Sequence changes in a nanobody against an excisionase-family DNA-binding protein

The target was a DNA binding domain-containing protein of the excisionase family from Pseudonocardiaceae; the sequence shown may be one domain of it.

Target sequence: MTSAGAGPDRPAPVFYNVAEAADLLRLDQSTLYRHLRSGRFPAVKIGGRYVVPRVVLERLITDVLAVGTCLDIADWAERSGFAGGAA
Starting nanobody, the first baseline: EVQLVESGGGLVQPGGSLRLSCAASGFTSDFWFNAWFRQAPGKEREGVSGISSSGSNKYYADSVKGRFTISSDNAKNTVYLQMNSLRPEDTAVYYCARVGLYLSSSGSVRLLDYWGKGTLVTVSS

A model of the two together, with the target as the first chain:
């Protein structure tokens, strides 16, 4: 399934739902939910639902690029000020 | 099949300019981050610049800030690196990469990369 409404110049979404975020992270939804519920993944809770801001994912790519290796998501969230559950 | 093709490398005098192009094909995701890396002889590969698919998040290494500009033409599926005020230390093979994320079940995040073959940039008088 390709993204609906995708054209070359359409605006990128500001938030991803859990299904979209899991797909972008190459991770199943149940595992992403486990990270979210434990506060180990940065997200915003709106009306009882988790959403992942696009800016979080873009910052994560930039920070992993700068490190040149891998990083731990919970440590990253704490160091960068995106600590889960702080919302 | 996925493919990244770099072009625009060459020999240029110090102070000169080059524009590198990275044409992507075979990719289906609308979320991507395209990055330029370079590797000089005897050195480790380093990140140079990157741009997100939205265009709102750009990265520049400190050594190139103010001299290099990254941009994208999403209709042509192409990312550009405009390199101005080139110096001999910019001499390297420049690689285009399209970067995805991978989050393991244990919480480790790493990049998943697709790489081009590289284009040589030589800055010499």
């Amino acid at each position: 399934m390709t993204s609906a409404g995708a054209g070359p110049d359409r605006p990128a979404p500001v938030f991803y739902n859990v299904a979209e975020a899991a797909d972008l992270l190459r991770l199943d939804q149940s595992t992403l939910y486990r990270h979210l519920r434990s506060g180990r993944f940065p997200a915003v809770k709106i009306g009882g639902r988790y959403v992942v801001p696009r800016v979080v994912l873009e910052r994560l790519i930039t920070d992993v690029l700068a490190v040149g290796t891998c990083l731990d998501i919970a440590d990253w969230a704490e160091r960068s000020g995106f600590a889960g559950g702080a919302a | 099949e996925v493919q990244l093709v770099e072009s625009g490398g060459g020999l240029v005098q110090p102070g000169g300019s080059l524009r590198l192009s990275c044409a992507a094909s075979g990719f289906t995701s609308d979320f991507w981050f395209n990055a330029w890396f370079r590797q000089a002889p005897g050195k480790e590969r380093e990140g140079v610049s990157g741009i997100s698919s939205s265009g709102s998040n750009k990265y520049y290494a400190d050594s190139v800030k103010g001299r290099f500009t990254i941009s994208s033409d999403n209709a042509k599926n192409t990312v550009y690196l405009q390199m101005n005020s080139l110096r001999p230390e910019d001499t390297a093979v420049y690689y285009c990469a399209r970067v995805g994320l991978y989050l393991s079940s244990s919480g480790s995040v790493r990049l998943l990369d697709y790489w081009g073959k590289g284009t040589l940039v030589t800055v010499s008088s």

The effect of each sequence change was inferred from how a structure prediction model rated the interface; structures and outcomes alike are computed, not measured. Residues are numbered sequentially along each chain.

The first candidate carried L103H + S106P + L111A, all in CDR3, and was predicted to bind worse than the baseline. L103 had sat against target residues L25, L27, F41 and I73 and paired backbone to backbone with L25, while L111 covered V64 and L65. S106 only grazed H35 and D72. The model did not place the new side chains reliably, so their contacts cannot be described. A plausible reason is that histidine is more polar, and alanine smaller, than the leucines these nonpolar surfaces had met. The three effects cannot be separated, and the baseline was unchanged.

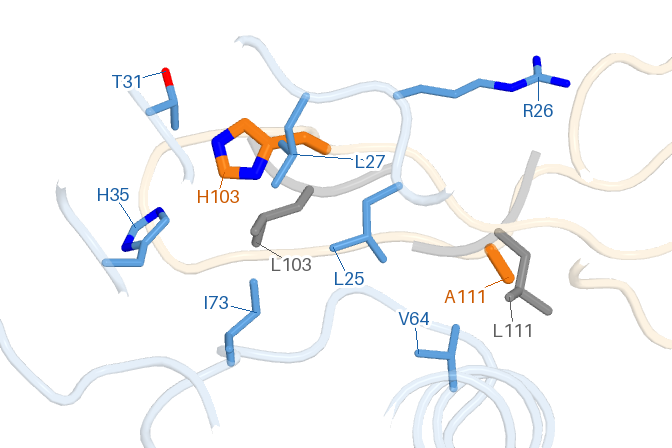
Close-up of L103H and L111A, with the old side chains gray, the new ones orange and target residues L25, R26, L27, T31, H35, V64 and I73 blue. Here and below, any dashes link polar atoms that lie close in one sampled model; a bond that most other predictions lack is treated as absent in the text.

The second candidate tested L103M alone, in the middle of CDR3, and came out ahead of the baseline in the prediction. M103 kept the backbone pairing with L25 and the contacts with L25, F41 and I73, exchanging L27 for H35. Methionine is nonpolar like leucine but longer and more flexible, which may have suited this pocket. Elsewhere, F33 lost its contact with L65. L103M was carried forward.

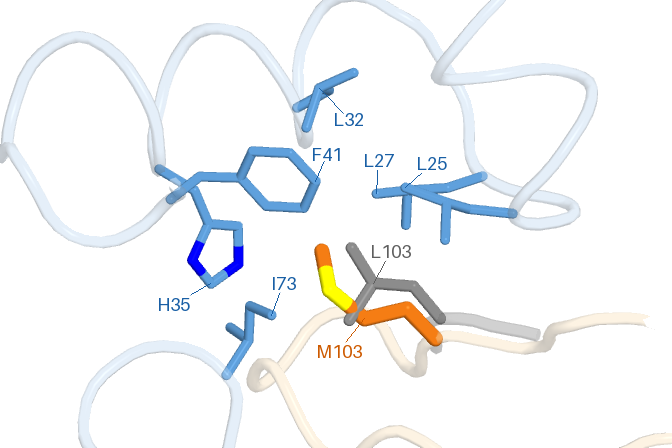
Close-up of L103M with target residues L25, L27, L32, H35, F41 and I73.

The third candidate made the single change F33I in CDR1 and scored below the baseline. F33 had rested on the target's I61, but the position of I33 was not predicted with confidence. Isoleucine is also hydrophobic, though it lacks the aromatic ring, and that one earlier contact does not explain the drop. F33 stayed.

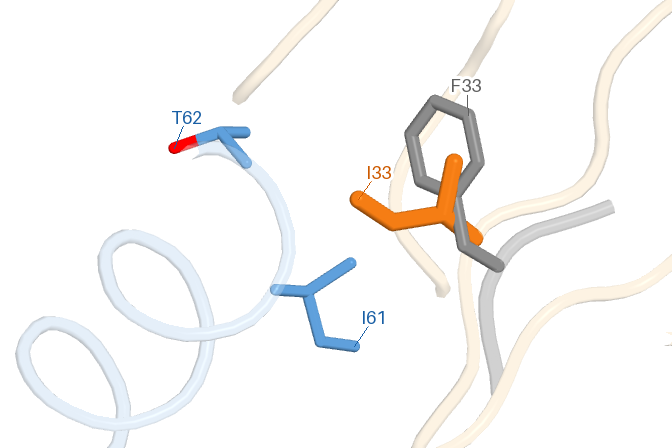
Close-up of F33I with target residues I61 and T62.

The fourth candidate made the single change R110Y, late in CDR3, and scored level with the baseline. R110 had only brushed V64, T69 and C70, whereas Y110 lay more firmly against C70. S52 also gained a contact with E58, and V109 one with V64. None of this moved the prediction appreciably, perhaps because the arginine had contributed little there. The baseline kept R110.

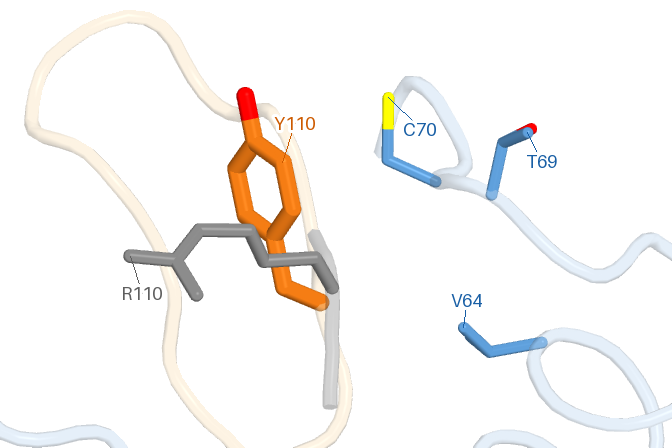
Close-up of R110Y with target residues V64, T69 and C70.

The fifth candidate combined N57F in CDR2 with V99L + Y102R in CDR3, and it outperformed the baseline in silico. N57 gave up a hydrogen bond to E58, and F57 merely skimmed E58 and T62. V99 had little more than touched I61, while L99 settled against I61 and L65; the larger hydrophobic side chain may have helped. R102 kept the contact with the target's R26 but placed like charges near each other, an apparent cost. S52 gained a contact with E58 and V109 one with V64. No single change can take the credit, and all three were carried forward.

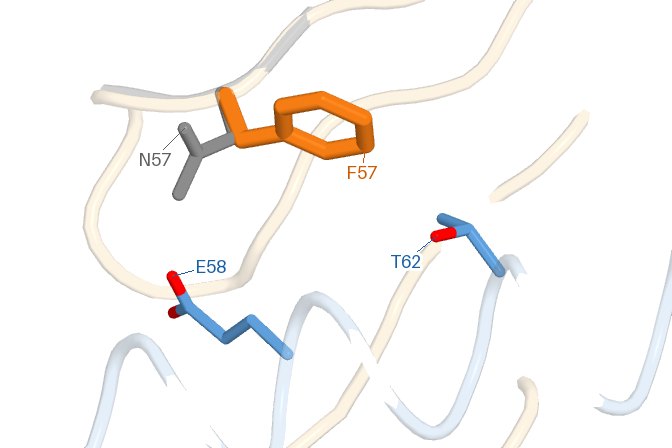
Close-up of N57F, the old binder laid onto the new pose, with target residues E58 and T62.

The sixth candidate joined F33Y in CDR1, S52E in CDR2 and L111F in CDR3, and was predicted to bind much worse than the baseline. F33 had touched I61 and T62, S52 had hydrogen bonded to E58, and L111 had covered I61, V64 and L65. None of the replacements was placed with confidence. S52E would have set a negative charge opposite the target's own glutamate, a likely source of repulsion, though the shares of the three changes are unknown. The baseline was retained.

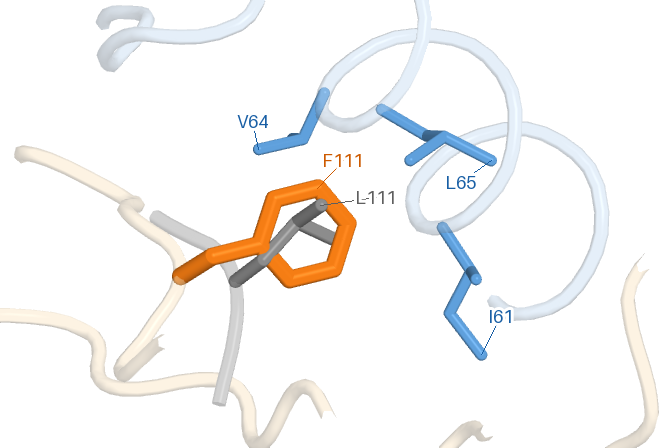
Close-up of L111F with target residues I61, V64 and L65.

The seventh candidate combined F31D in CDR1, S52N in CDR2 and V109I in CDR3, and scored far below the baseline. F31 had been a broad contact, meeting Y16, L24, R54, L57, E58 and I61. S52 again held E58, and V109 lay on L60, V64, L71 and I73 while pairing with L71 through the backbone. The new side chains could not be located reliably. Aspartate in place of F31 would put a charge among several nonpolar residues and near E58, which probably hurt, but the other two changes may have contributed. None was kept.

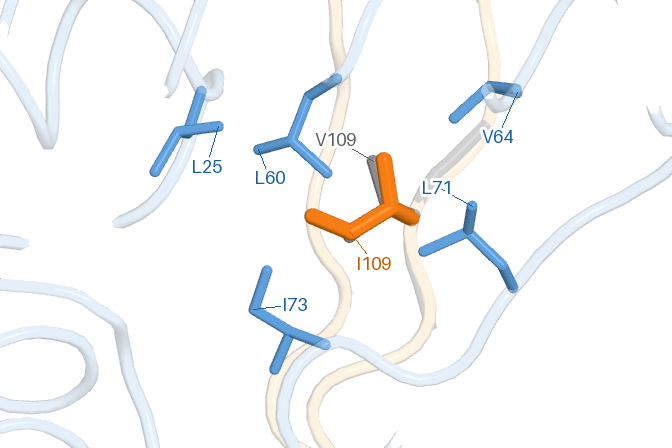
Close-up of V109I with target residues L25, L60, V64, L71 and I73.

The eighth candidate paired F33P in CDR1 with D113I at the end of CDR3, and was predicted to impair binding relative to the baseline. P33 held I61 but lost T62, and residue 113 had no steady target contact before or after. W32 gained L24 and I61, and L101 gained V64, while F31 lost I61, S52 lost its packing contact with E58, and L111 lost V64. This mixture of gains and losses does not settle the cause. The baseline kept F33 and D113.

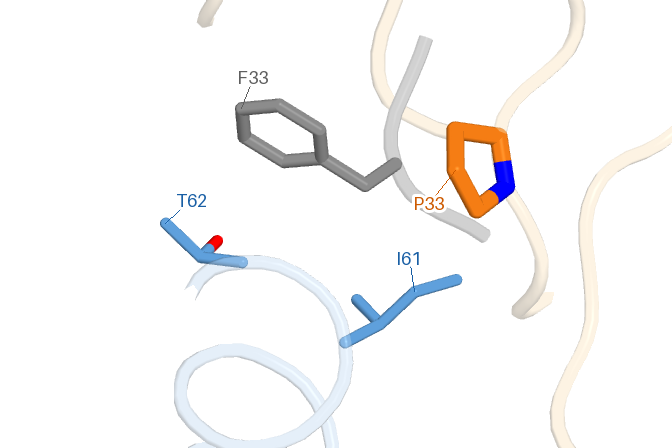
Close-up of F33P with target residues I61 and T62.

The ninth candidate combined S54F in CDR2 with L101Y in CDR3, and it underperformed the baseline by a wide margin in silico. S54 had hydrogen bonded to E58, and L101 had lain against L25, L60 and I61. Neither new side chain was modelled with confidence. Phenylalanine's side chain cannot hydrogen bond to E58, which may account for part of the loss. The baseline was unchanged.

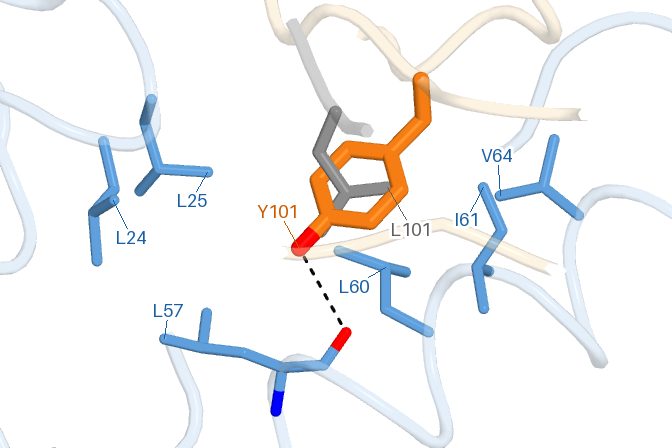
Close-up of L101Y with target residues L24, L25, L57, L60, I61 and V64.

The tenth candidate carried L99I + M103V + G107R, all in CDR3, and came out far behind the baseline in the prediction. L99 had met I61 and L65, M103 had filled the site around L25, H35, F41 and I73, and G107 had paired backbone to backbone with I73. Confident positions were lost for all three. Arginine is large and charged where glycine has no side chain, so it may have disturbed that pairing, but the changes were not tested apart. All were dropped.

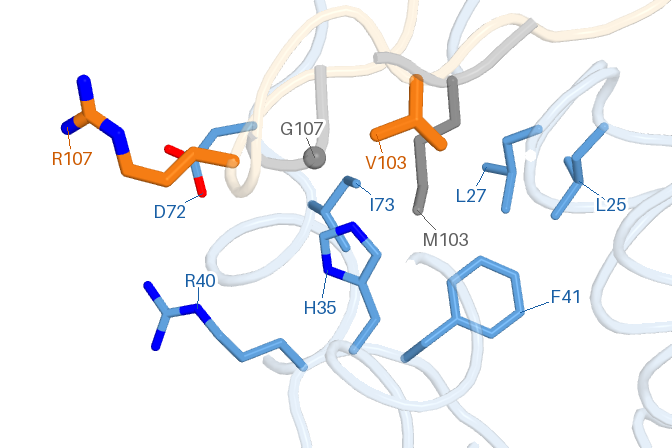
Close-up of M103V and G107R with target residues L25, L27, H35, R40, F41, D72 and I73.

The eleventh candidate joined N34M in CDR1 with S56R in CDR2, and was predicted to improve binding over the baseline. Residue 34 made no steady target contact in either form. S56 had just reached E58, whereas R56 lay on V55, where the long hydrocarbon part of arginine could plausibly cover a nonpolar residue. F57 gained V55 and R59, and F33 gained L65, while F31 lost I61. The contribution of N34M remains unclear. Both changes were carried forward.

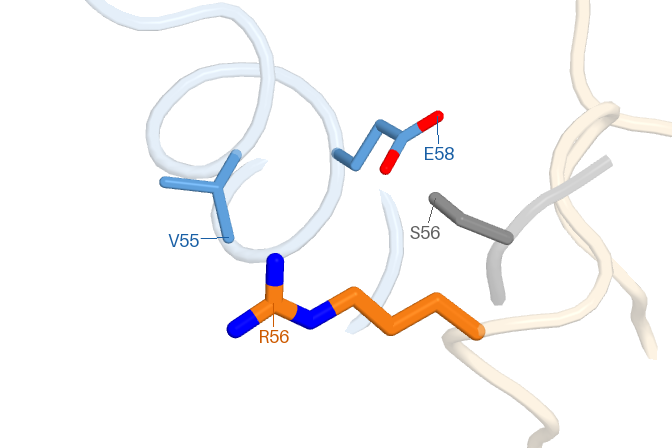
Close-up of S56R with target residues V55 and E58.

The twelfth candidate combined T28Y + W32Y in CDR1 with R110K in CDR3, and was predicted to bind much worse than the baseline. Positions 28 and 32 made no steady target contact before or after, and K110 kept the positive charge and rested on C70. Elsewhere, F33 exchanged L65 for E58, Y59 lost A66, and R102 lost R26. These modest shifts do not explain so large a drop. The baseline stood.

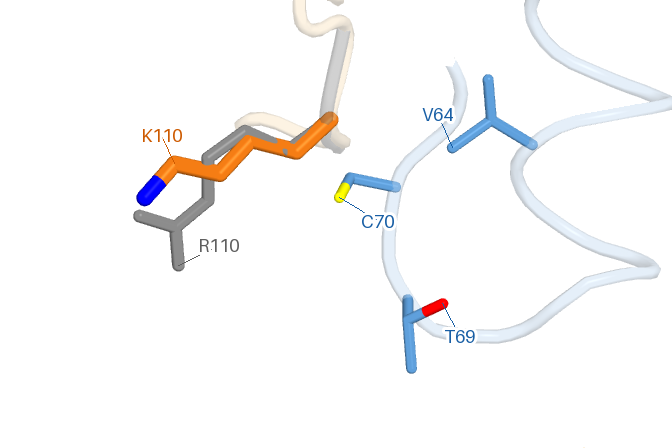
Close-up of R110K with target residues V64, T69 and C70.

The thirteenth candidate brought together W32N + F33P in CDR1 and D113I in CDR3, and it scored above the baseline. P33 kept I61 but lost T62 and L65, and residues 32 and 113 had no steady target contact in either form. S54 gained a backbone hydrogen bond to E58, while the S53 bond to R54 and the L99 contact with L65 disappeared. The contacts do not clearly explain the gain. F33P + D113I had fallen short in the eighth candidate, so W32N may matter, but that baseline also lacked N34M and S56R. All three changes were carried forward.

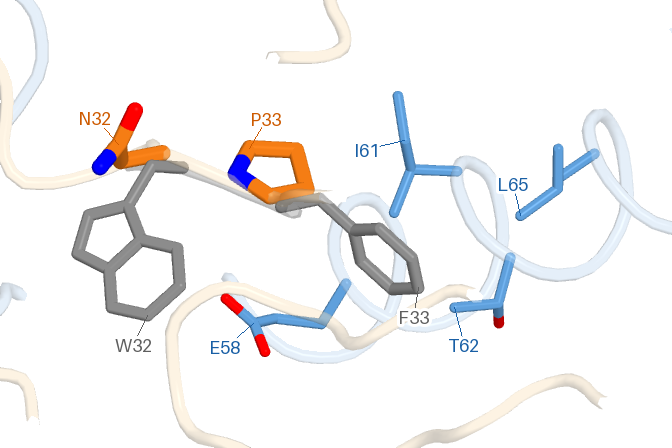
Close-up of F33P and W32N with target residues E58, I61, T62 and L65.

The fourteenth candidate combined F31M in CDR1 with S105I + S108G in CDR3, and scored far below the baseline. M31 actually touched more residues than F31 had, adding Y16, R54 and E58 to L24 and L57. I105 met T31 but kept only the backbone hydrogen bond to H35, losing the one to R34. G108, like S108, made only glancing contact. S54 lost its backbone bond to E58, L111 lost I61, and L101 gained V64. The lost hydrogen bonds may have outweighed the added contacts. The baseline was retained.

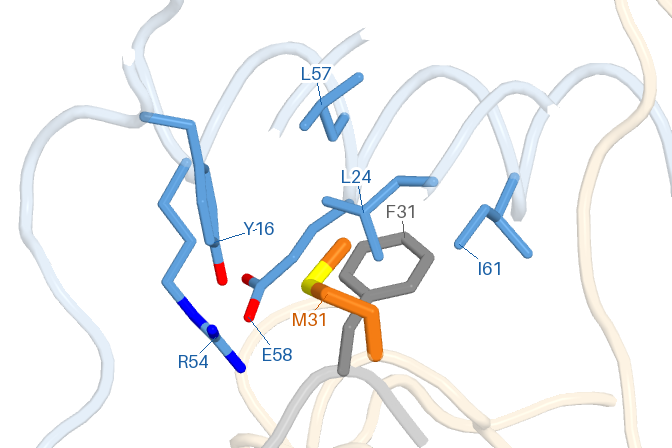
Close-up of F31M with target residues Y16, L24, R54, L57, E58 and I61.

The fifteenth candidate paired S29M in CDR1 with G107R in CDR3, and was predicted to impair binding severely relative to the baseline. The S29 side chain had hydrogen bonded to the backbone of the target's A4, and G107 had again paired with I73. Neither replacement was positioned reliably. Methionine cannot replace serine's hydroxyl hydrogen bond, which is one likely loss, while G107R may be another. Both were dropped.

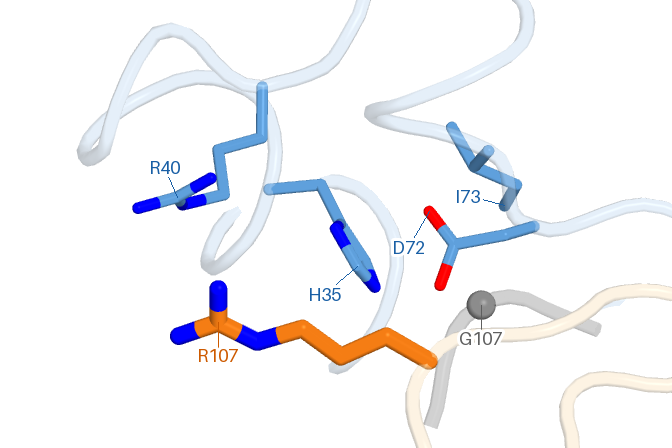
Close-up of G107R with target residues H35, R40, D72 and I73.

The sixteenth candidate carried S105W + G107H + R110W in CDR3, and came out far behind the baseline in the prediction. S105 had used its backbone to bond with R34 and H35, G107 had paired with I73, and R110 had lain on C70. The model gave no trustworthy placement for the new residues. Bulky rings at the small S105 and G107 may have been hard to accommodate, but the three effects are inseparable. The baseline did not change.

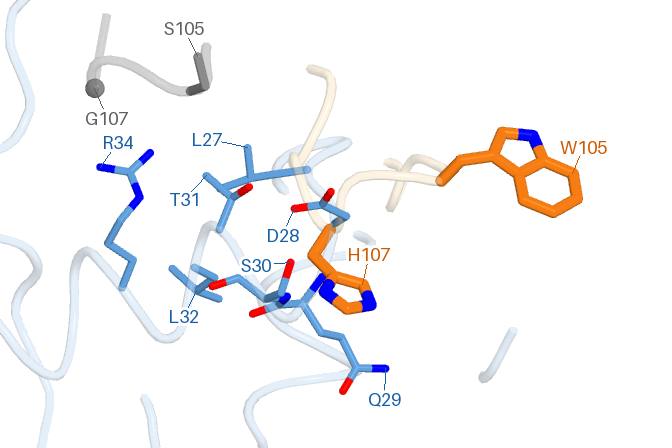
Close-up of S105W and G107H, the variant laid onto the earlier design's pose, with target residues L27, D28, Q29, S30, T31, L32 and R34.

The seventeenth candidate combined S54R in CDR2 with L101M + L111I in CDR3, and it underperformed the baseline heavily in silico. R54 of the binder formed a salt bridge with the target's D23 but gave up both hydrogen bonds to E58. M101 kept L25 while losing L60, I61 and a backbone bond to R26. I111 shifted from I61, V64 and L65 to L60, V64 and I73, and gained a backbone pairing with L71. The new salt bridge apparently did not make up for the lost contacts. None of the changes was kept.

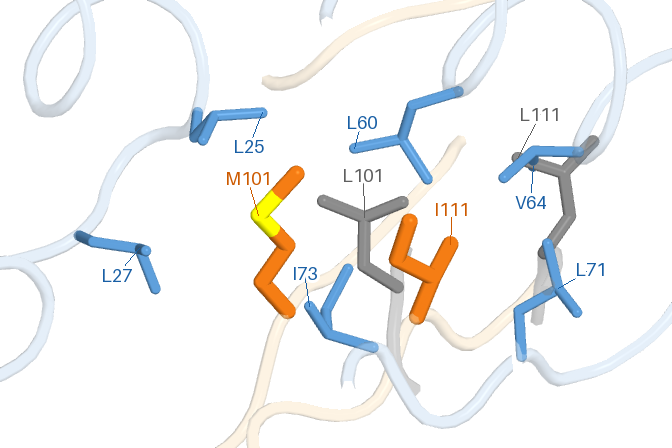
Close-up of L101M and L111I, the old binder laid onto the new pose, with target residues L25, L27, L60, V64, L71 and I73.

The best design overall was therefore the thirteenth candidate, predicted to bind much better than the starting nanobody. It carried W32N + F33P + N34M + S56R + N57F + V99L + Y102R + L103M + D113I.

Best design: EVQLVESGGGLVQPGGSLRLSCAASGFTSDFNPMAWFRQAPGKEREGVSGISSSGRFKYYADSVKGRFTISSDNAKNTVYLQMNSLRPEDTAVYYCARLGLRMSSSGSVRLLIYWGKGTLVTVSS

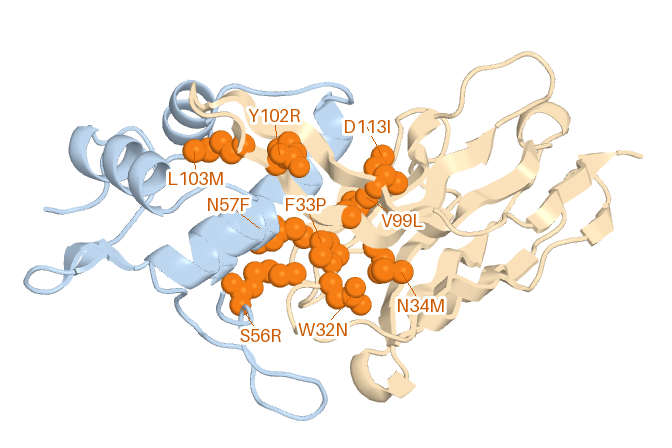
The whole final complex, target pale blue and binder pale orange, with the side chains that differ from the start as orange spheres.

For this target, the predictions favor a hydrophobic CDR3 set against its nonpolar helix and loop residues. Leucine at 99, 101 and 111, methionine at 103 and valine at 109 carry much of that surface. L103M was the only one of these tested alone; the failures of other side chains here came in combinations. In CDR1, F31 covers L24 and L57, and aspartate and methionine there both appeared in poorly rated candidates. D30 forms a salt bridge with the target's R54, and S29 bonds to the backbone of A4.

Around the target's E58, the predictions favor small hydrogen-bonding serines at 52 and 54; an acid at 52 risks repulsion. R56 and F57 extend the contact over V55. Small residues also appear to suit 105 and 107, whose backbones bond to R34, H35 and I73, since every larger replacement there sat in a candidate rated far worse. Position 110 looks tolerant of tyrosine, but lysine and tryptophan were tried only in failing combinations. Position 33 depends on context: isoleucine alone scored lower, and proline appeared in both a worse and a better candidate. R102 lies near the target's R26, so its like charge is not a feature to copy without a separate test.